Designing a nanobody against an IDEAL domain-containing protein

The nanobody covers a mostly helical surface of its target, an IDEAL domain-containing protein from Bacillaceae. Hydrophobic side chains line this surface, with charged and polar ones around them. All structures here are predicted, and every effect on binding is a judgment computed from the modelled interface, with nothing measured.

Target sequence: MDLIVSSENGIKVECLEYGYKKENLVSHSKTLQCGDVLTVSNKGKYVVGVGWFVLISVNKKIKDYMWTKELEEAIHSNKTMPIIDCMLDYFNVSFQLDRALESRNKQLFLSLSEKKTKLSFLYNRISGKLPVGL

Starting nanobody: QVQLQESGGGLVQAGGSLRLSCAASGSTSDIDIMGWYRQAPGKQRELVAVIGNTRALYADSVKGRFTISRDNAKNTVYLQMDSLRPEDTAVYYCNAIALGPSFKQYWGQGTQVTVSS

Predicted structure:
């Protein structure tokens, strides 16, 4: 499953360096940026007293074992989303803009236009129209 | 490579129904999103409906009248068009998007739908 970081401030995740239990765990914090594409693998490492870390590829390049609790929290707080859903949200905003024009609701139209600007950035990261990682 | 073949277009009276089909062939396991666009004479191509795995989205002008569906076993997307109006007259294009390993987009050749009064 591929996710995209949709939070403008990014997300912080703990990455496993080594250790198999809480007492010998060495980890570091990593900030994933808005527009980073995350590929979730089926490979994991369990740390006793802490939980699962899963191997994640960032923009198909850098791979780290990331703490699954923080990834789940990011999904539930809408800081990341599946790239399919991001694409569907991009398509949906165009439909909503037409509706706002028909109702002549200026405040709704401006709010949807701002949303489309944000979704266009993510769309371009997914489609390869913007440089990845700079 | 993915090839898209539309079928089911034609001439129909207002209030009638048509079912468009679009069969995908080739490397179809990578297709994530399928959709239908249309282009009427003198107008820009517009998105009509799009479907991911099961989540479907519709333009307001067709909502409640058109239904998009997908049969993954047949690699086919359908557009059931009911309560057709003359303003639905257009060339309808099938679209497919593959998100990985790299983004790719595919288009069909189009099928004509003509709704007479």
């Amino acid at each position: 499953m591929d996710l995209i970081v949709s939070s403008e401030n990014g997300i912080k995740v703990e990455c496993l360096e080594y250790g198999y239990k809480k007492e010998n765990l060495v980890s570091h914090s990593k900030t994933l940026q808005c527009g980073d594409v995350l590929t979730v693998s089926n490979k994991g490492k369990y740390v006793v007293g802490v939980g699962w870390f899963v191997l994640i590829s960032v923009n198909k390049k850098i791979k780290d074992y990331m703490w699954t609790k923080e990834l789940e929290e990011a999904i539930h707080s809408n800081k990341t989303m599946p790239i399919i859903d991001c694409m569907l949200d991009y398509f949906n905003v165009s439909f909503q803009l037409d509706r706002a024009l028909e109702s002549r609701n200026k405040q709704l139209f401006l709010s949807l236009s701002e949303k489309k600007t944000k979704l266009s950035f993510l769309y371009n990261r997914i489609s390869g129209k913007l440089p990845v990682g700079l | 490579q993915v090839q898209l073949q539309e079928s089911g277009g034609g001439l129909v009276q207002a209030g009638g129904s048509l079912r468009l089909s679009c069969a995908a062939s080739g490397s179809t396991s990578d297709i994530d999103i399928m959709g239908w666009y249309r282009q009427a004479p003198g107008k820009q191509r517009e998105l009509v409906a799009v479907i991911g795995n099961t989540r479907a989205l519709y333009a307001d002008s067709v909502k409640g009248r058109f239904t998009i569906s997908r049969d993954n076993a047949k690699n086919t997307v359908y557009l059931q068009m009911d309560s057709l109006r003359p303003e639905d007259t257009a060339v309808y294009y099938c679209n497919a998007i593959a998100l990985g390993p790299s983004f790719k987009q595919y288009w069909g050749q189009g099928t004509q739908v003509t709704v007479s009064s």

Residues are numbered sequentially along each chain, without an antibody numbering scheme. Mutations always belong to the binder, whose variable loops are CDR1, CDR2 and CDR3. Each candidate is made from the running best and compared with it.

Problem: What does I97M/F103T, in CDR3, do to the starting design?

Solution: The calculation disfavors it. I97 lay against target F91, and F103 against target I126 and S127, but the candidate cannot be docked with confidence. Trading a ring for a small polar threonine may cost hydrophobic contact, though methionine could also be responsible.

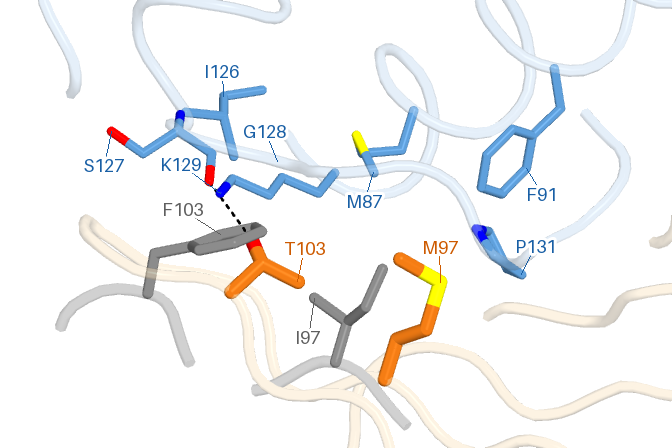
I97M/F103T near target M87, F91, I126 and S127, with old side chains gray, new ones orange and target residues blue. Each close-up shows one of several predicted models, with close polar atoms joined by dashes; the text follows the consensus of the predictions, so the two can differ.

Problem: How does CDR2 respond to G52R/A59F?

Solution: This pair is strongly disfavored. G52 only grazed target I84 and L88, while A59 rested on target F95. No reliable binding position emerges. Both replacements are much larger, so crowding is a plausible cause at either site.

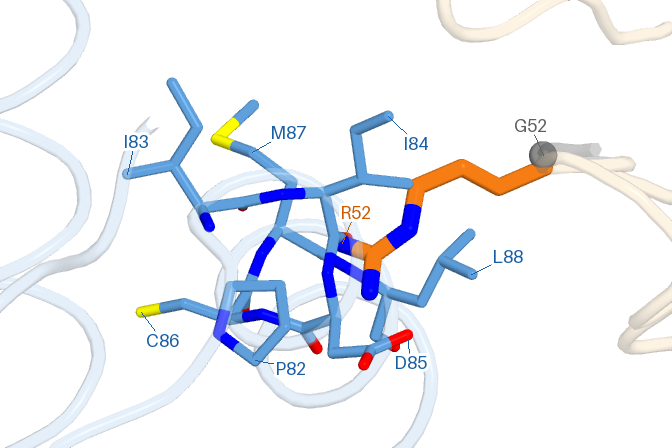
G52R, overlaid on the earlier pose, near target I84, D85 and L88.

Problem: What happens with A59P alone?

Solution: The calculation strongly favors it, and it becomes the running best. Proline sits on target F95 as alanine did, and binder F103 now reaches target M87. Proline's compact ring may suit the aromatic surface or steady the backbone.

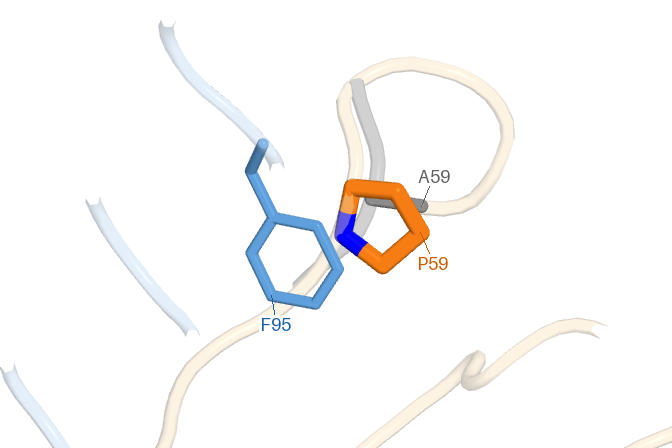
A59P beside target F95.

Problem: What comes of adding a hydroxyl in CDR3 with F103Y?

Solution: The change is strongly disfavored. Phenylalanine touched target M87 and S127, whereas tyrosine touches I126 and S127. The hydroxyl may draw the ring away from M87 in this version of the loop.

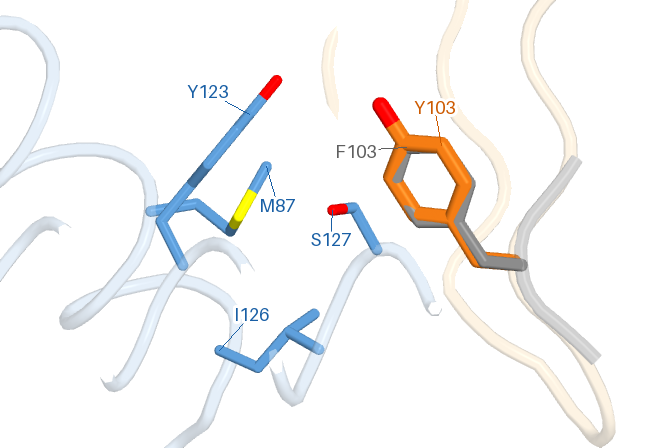
F103Y among target M87, Y123, I126 and S127.

Problem: How does Y58N/G100A/S102E, spanning CDR2 and CDR3, compare?

Solution: The calculation is essentially indifferent, so the running best stays. Position 58 skims target F95 before and after, as position 102 does target K60. A100 gains a faint touch on target D2, and binder V50 loses target L88. The mutated sites appear peripheral, which may explain the tolerance.

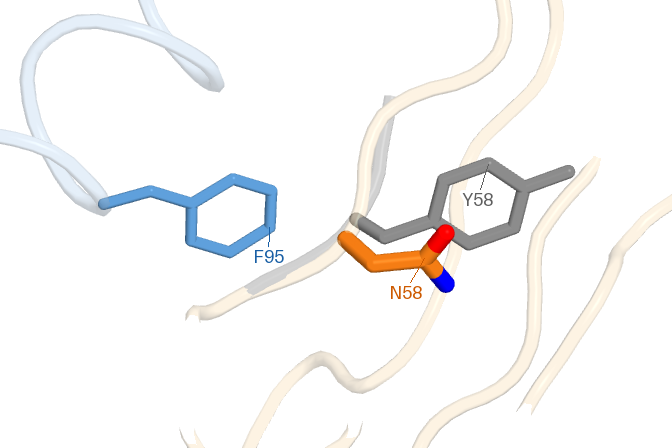
Y58N beside target F95.

Problem: What is the effect of Y58L in CDR2 with P101Y in CDR3?

Solution: Together they are strongly disfavored. Leucine remains at the fringe of target F95. The backbone of P101 hydrogen-bonded to target K60, which Y101 merely brushes. That lost bond is the likelier cause, although neither mutation is tested alone.

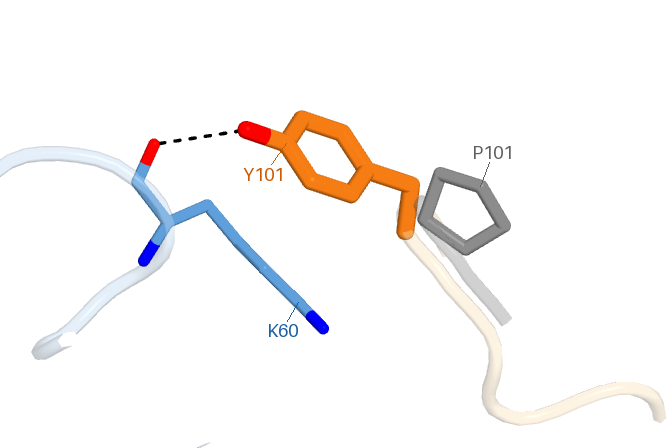
P101Y beside target K60.

Problem: What if CDR3 takes I97Y/F103V?

Solution: The calculation comes out strongly against it. I97 touched target M87, and tyrosine adds F91. Valine keeps target S127 but trades M87 for I126. The smaller side chain at 103 may fill its site poorly, but the tyrosine at 97 could share the blame.

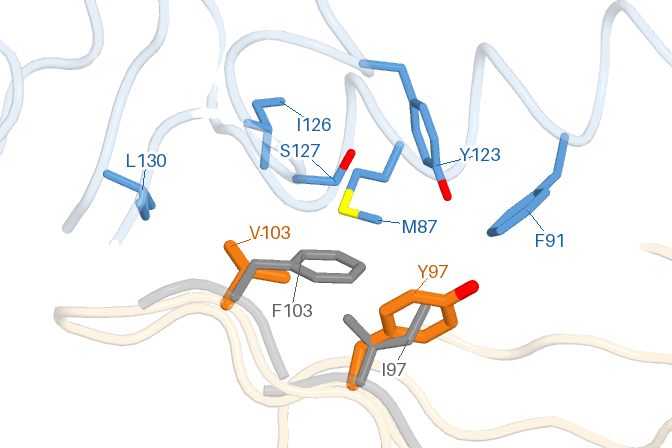
I97Y/F103V near target M87, F91, I126 and S127.

Problem: How does CDR3 fare with P101G/F103Y/Q105E?

Solution: This candidate is favored, and all three mutations carry forward. G101 preserves the backbone hydrogen bond to target K60. Y103 again exchanges target M87 for I126, binder L99 also loses M87, and position 105 has no lasting contact either way. These contacts do not explain the gain. Since F103Y alone was strongly disfavored, its neighbors evidently matter, and perhaps glycine lets the loop accommodate tyrosine.

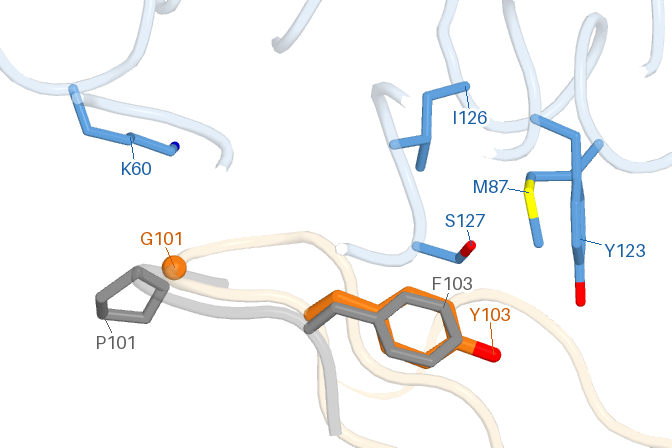
P101G/F103Y near target K60, M87, I126 and S127.

Problem: What follows from I33L in CDR1 with V50S/G52F in CDR2?

Solution: The set is strongly disfavored. I33 covered target I84, M87 and L88, V50 met L88 and F91, and G52 lay just beside I84 and L88. The candidate has no dependable pose. Reshaping one hydrophobic side chain, making another polar and adding a ring could each disturb this patch.

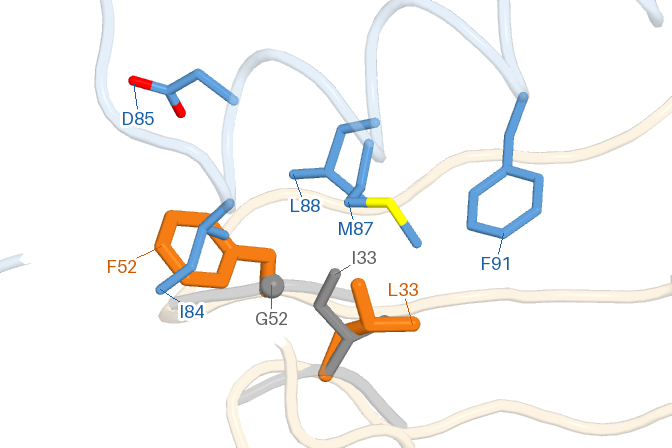
I33L/G52F, overlaid on the earlier pose, near target I84, M87, L88 and F91.

Problem: How is D32S/I33T in CDR1, plus R55Q in CDR2, judged?

Solution: It is heavily disfavored. D32 leaned on target I84, I33 occupied the hydrophobic patch, and R55 lay along target L88 while forming a salt bridge with D89. The placement is now uncertain. Threonine is less hydrophobic and glutamine has no charge, so several losses may combine.

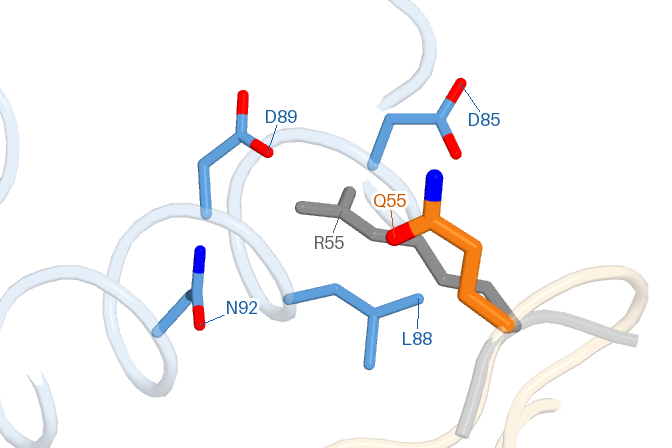
R55Q, overlaid on the earlier pose, near target D85, L88 and D89.

Problem: Where does G52L/N53G in CDR2, with L99G in CDR3, lead?

Solution: The calculation strongly disfavors it. G52 lay close to the target helix, N53 had no consistent partner, and L99 covered target I83 and I84. No trustworthy complex is predicted. Removing leucine at 99 probably exposes hydrophobic surface, while adding it at 52 may crowd the helix.

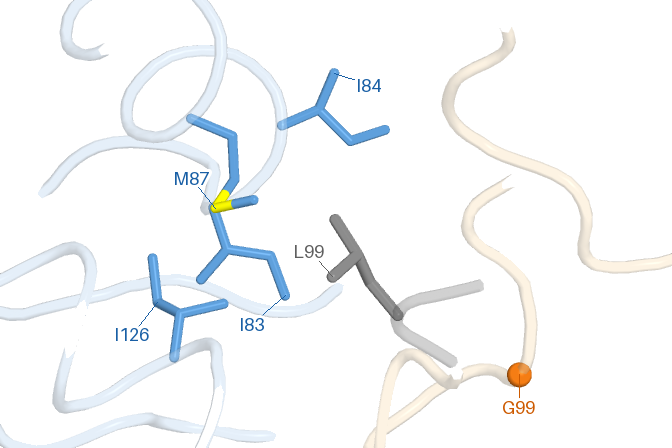
L99G, overlaid on the earlier pose, near target I83, I84 and M87.

Problem: What about L57S/Y58R in CDR2 with Y103N in CDR3?

Solution: This combination is strongly disfavored. L57 spanned target L88, N92 and F95, Y58 skimmed F95, and Y103 met I126 and S127. The candidate finds no convincing position, plausibly because small polar residues replace larger packing side chains in both loops.

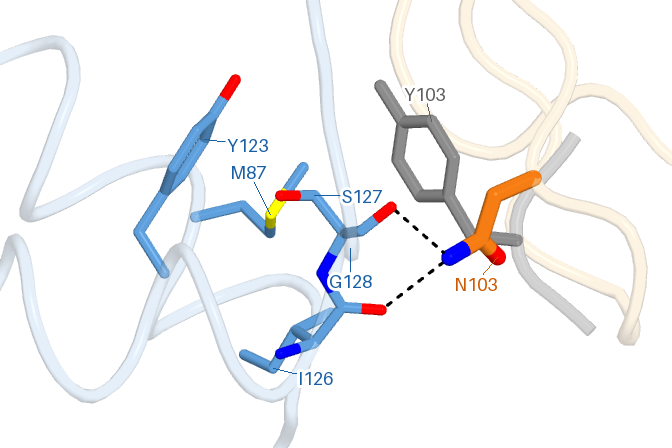
Y103N near target M87, Y123, I126 and S127.

Problem: What results from L57F/P59A in CDR2 with Y103F in CDR3?

Solution: The calculation shows no real preference, and the running best is kept. F57 retains leucine's partners, and A59 stays on target F95. F103 keeps target S127 and swaps I126 for K129, while binder R55 gains a salt bridge and a hydrogen bond to the backbone of target D85. Given the earlier benefit of A59P, gains and losses may cancel here.

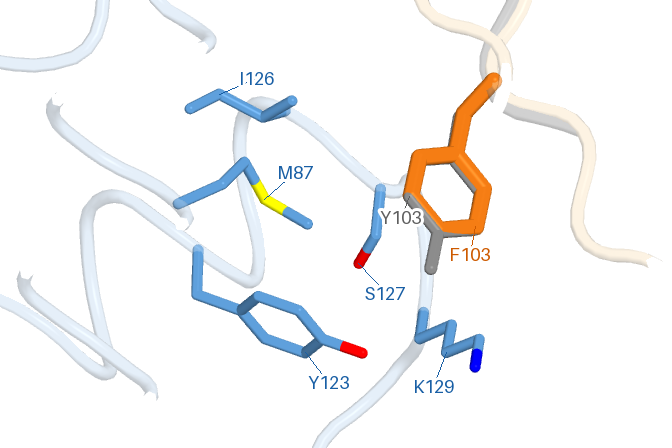
Y103F near target I126, S127 and K129.

Problem: How does V50I/R55G in CDR2, with L99R in CDR3, perform?

Solution: It is strongly disfavored by the calculation. V50 contacted target L88 and F91, R55 paired with D89, and L99 rested on I83 and I84. The modelled pose becomes unreliable. Glycine cannot make the salt bridge, and arginine brings charge to a hydrophobic site, so the conservative V50I cannot be judged separately.

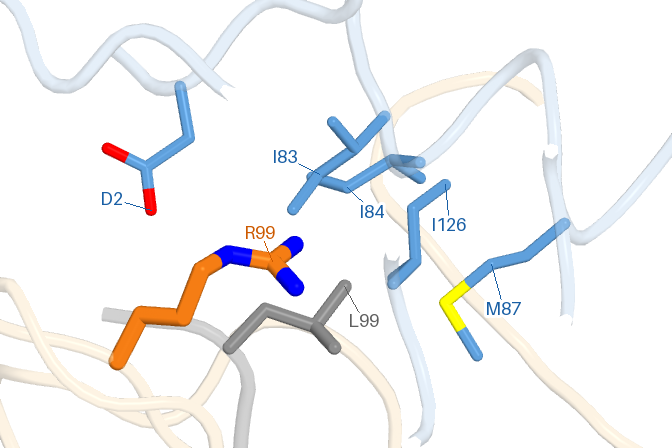
L99R, overlaid on the earlier pose, near target I83, I84 and M87.

Problem: What does I97W/S102E do in CDR3?

Solution: The pair is favored and becomes the running best. I97 by now only grazed target M87 and F91, whereas tryptophan settles against M87 and S127. Binder L99 trades target I84 for M87, and Y103 leaves S127, gaining V37 and a hydrogen bond to D2. Position 102 has no steady partner before or after. The large ring probably fills space and repositions the loop, though a contribution from glutamate remains possible.

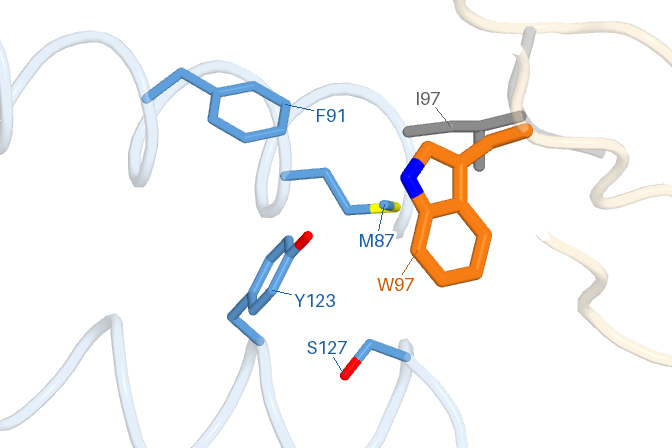
I97W near target M87, F91, Y123 and S127.

The best design overall carries A59P/I97W/P101G/S102E/F103Y/Q105E. It is strongly favored over the start, and its interface is predicted with confidence.

Final nanobody: QVQLQESGGGLVQAGGSLRLSCAASGSTSDIDIMGWYRQAPGKQRELVAVIGNTRALYPDSVKGRFTISRDNAKNTVYLQMDSLRPEDTAVYYCNAWALGGEYKEYWGQGTQVTVSS

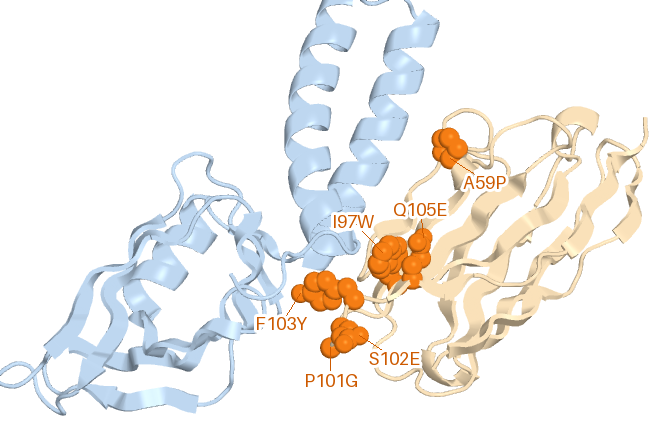
The final complex, with the target pale blue, the binder pale orange and side chains that differ from the start as orange spheres.

The predictions favor hydrophobic coverage of the target helix bearing I83, I84, M87, L88, F91 and F95. Binder I33, framework L47, V50, L57 and L99 supply aliphatic side chains, and phenylalanine appears tolerable at 57. Proline at 59, against target F95, is the only gain traced to a single mutation. Around this core, binder R55 and D60 form salt bridges with target D89 and R99, respectively.

In CDR3, the predictions favor tryptophan at 97, a backbone at 101 that can hydrogen-bond to target K60, and an aromatic ring at 103. The final Y103 contacts target V37, K60, I83, I126 and L130 and bonds to D2, but tyrosine is favored only alongside other loop changes.

They argue against bulk at binder position 52, small or polar replacements at the hydrophobic sites, and giving up R55. These warnings come from combined mutations, so each is a likely liability whose individual cost is unknown.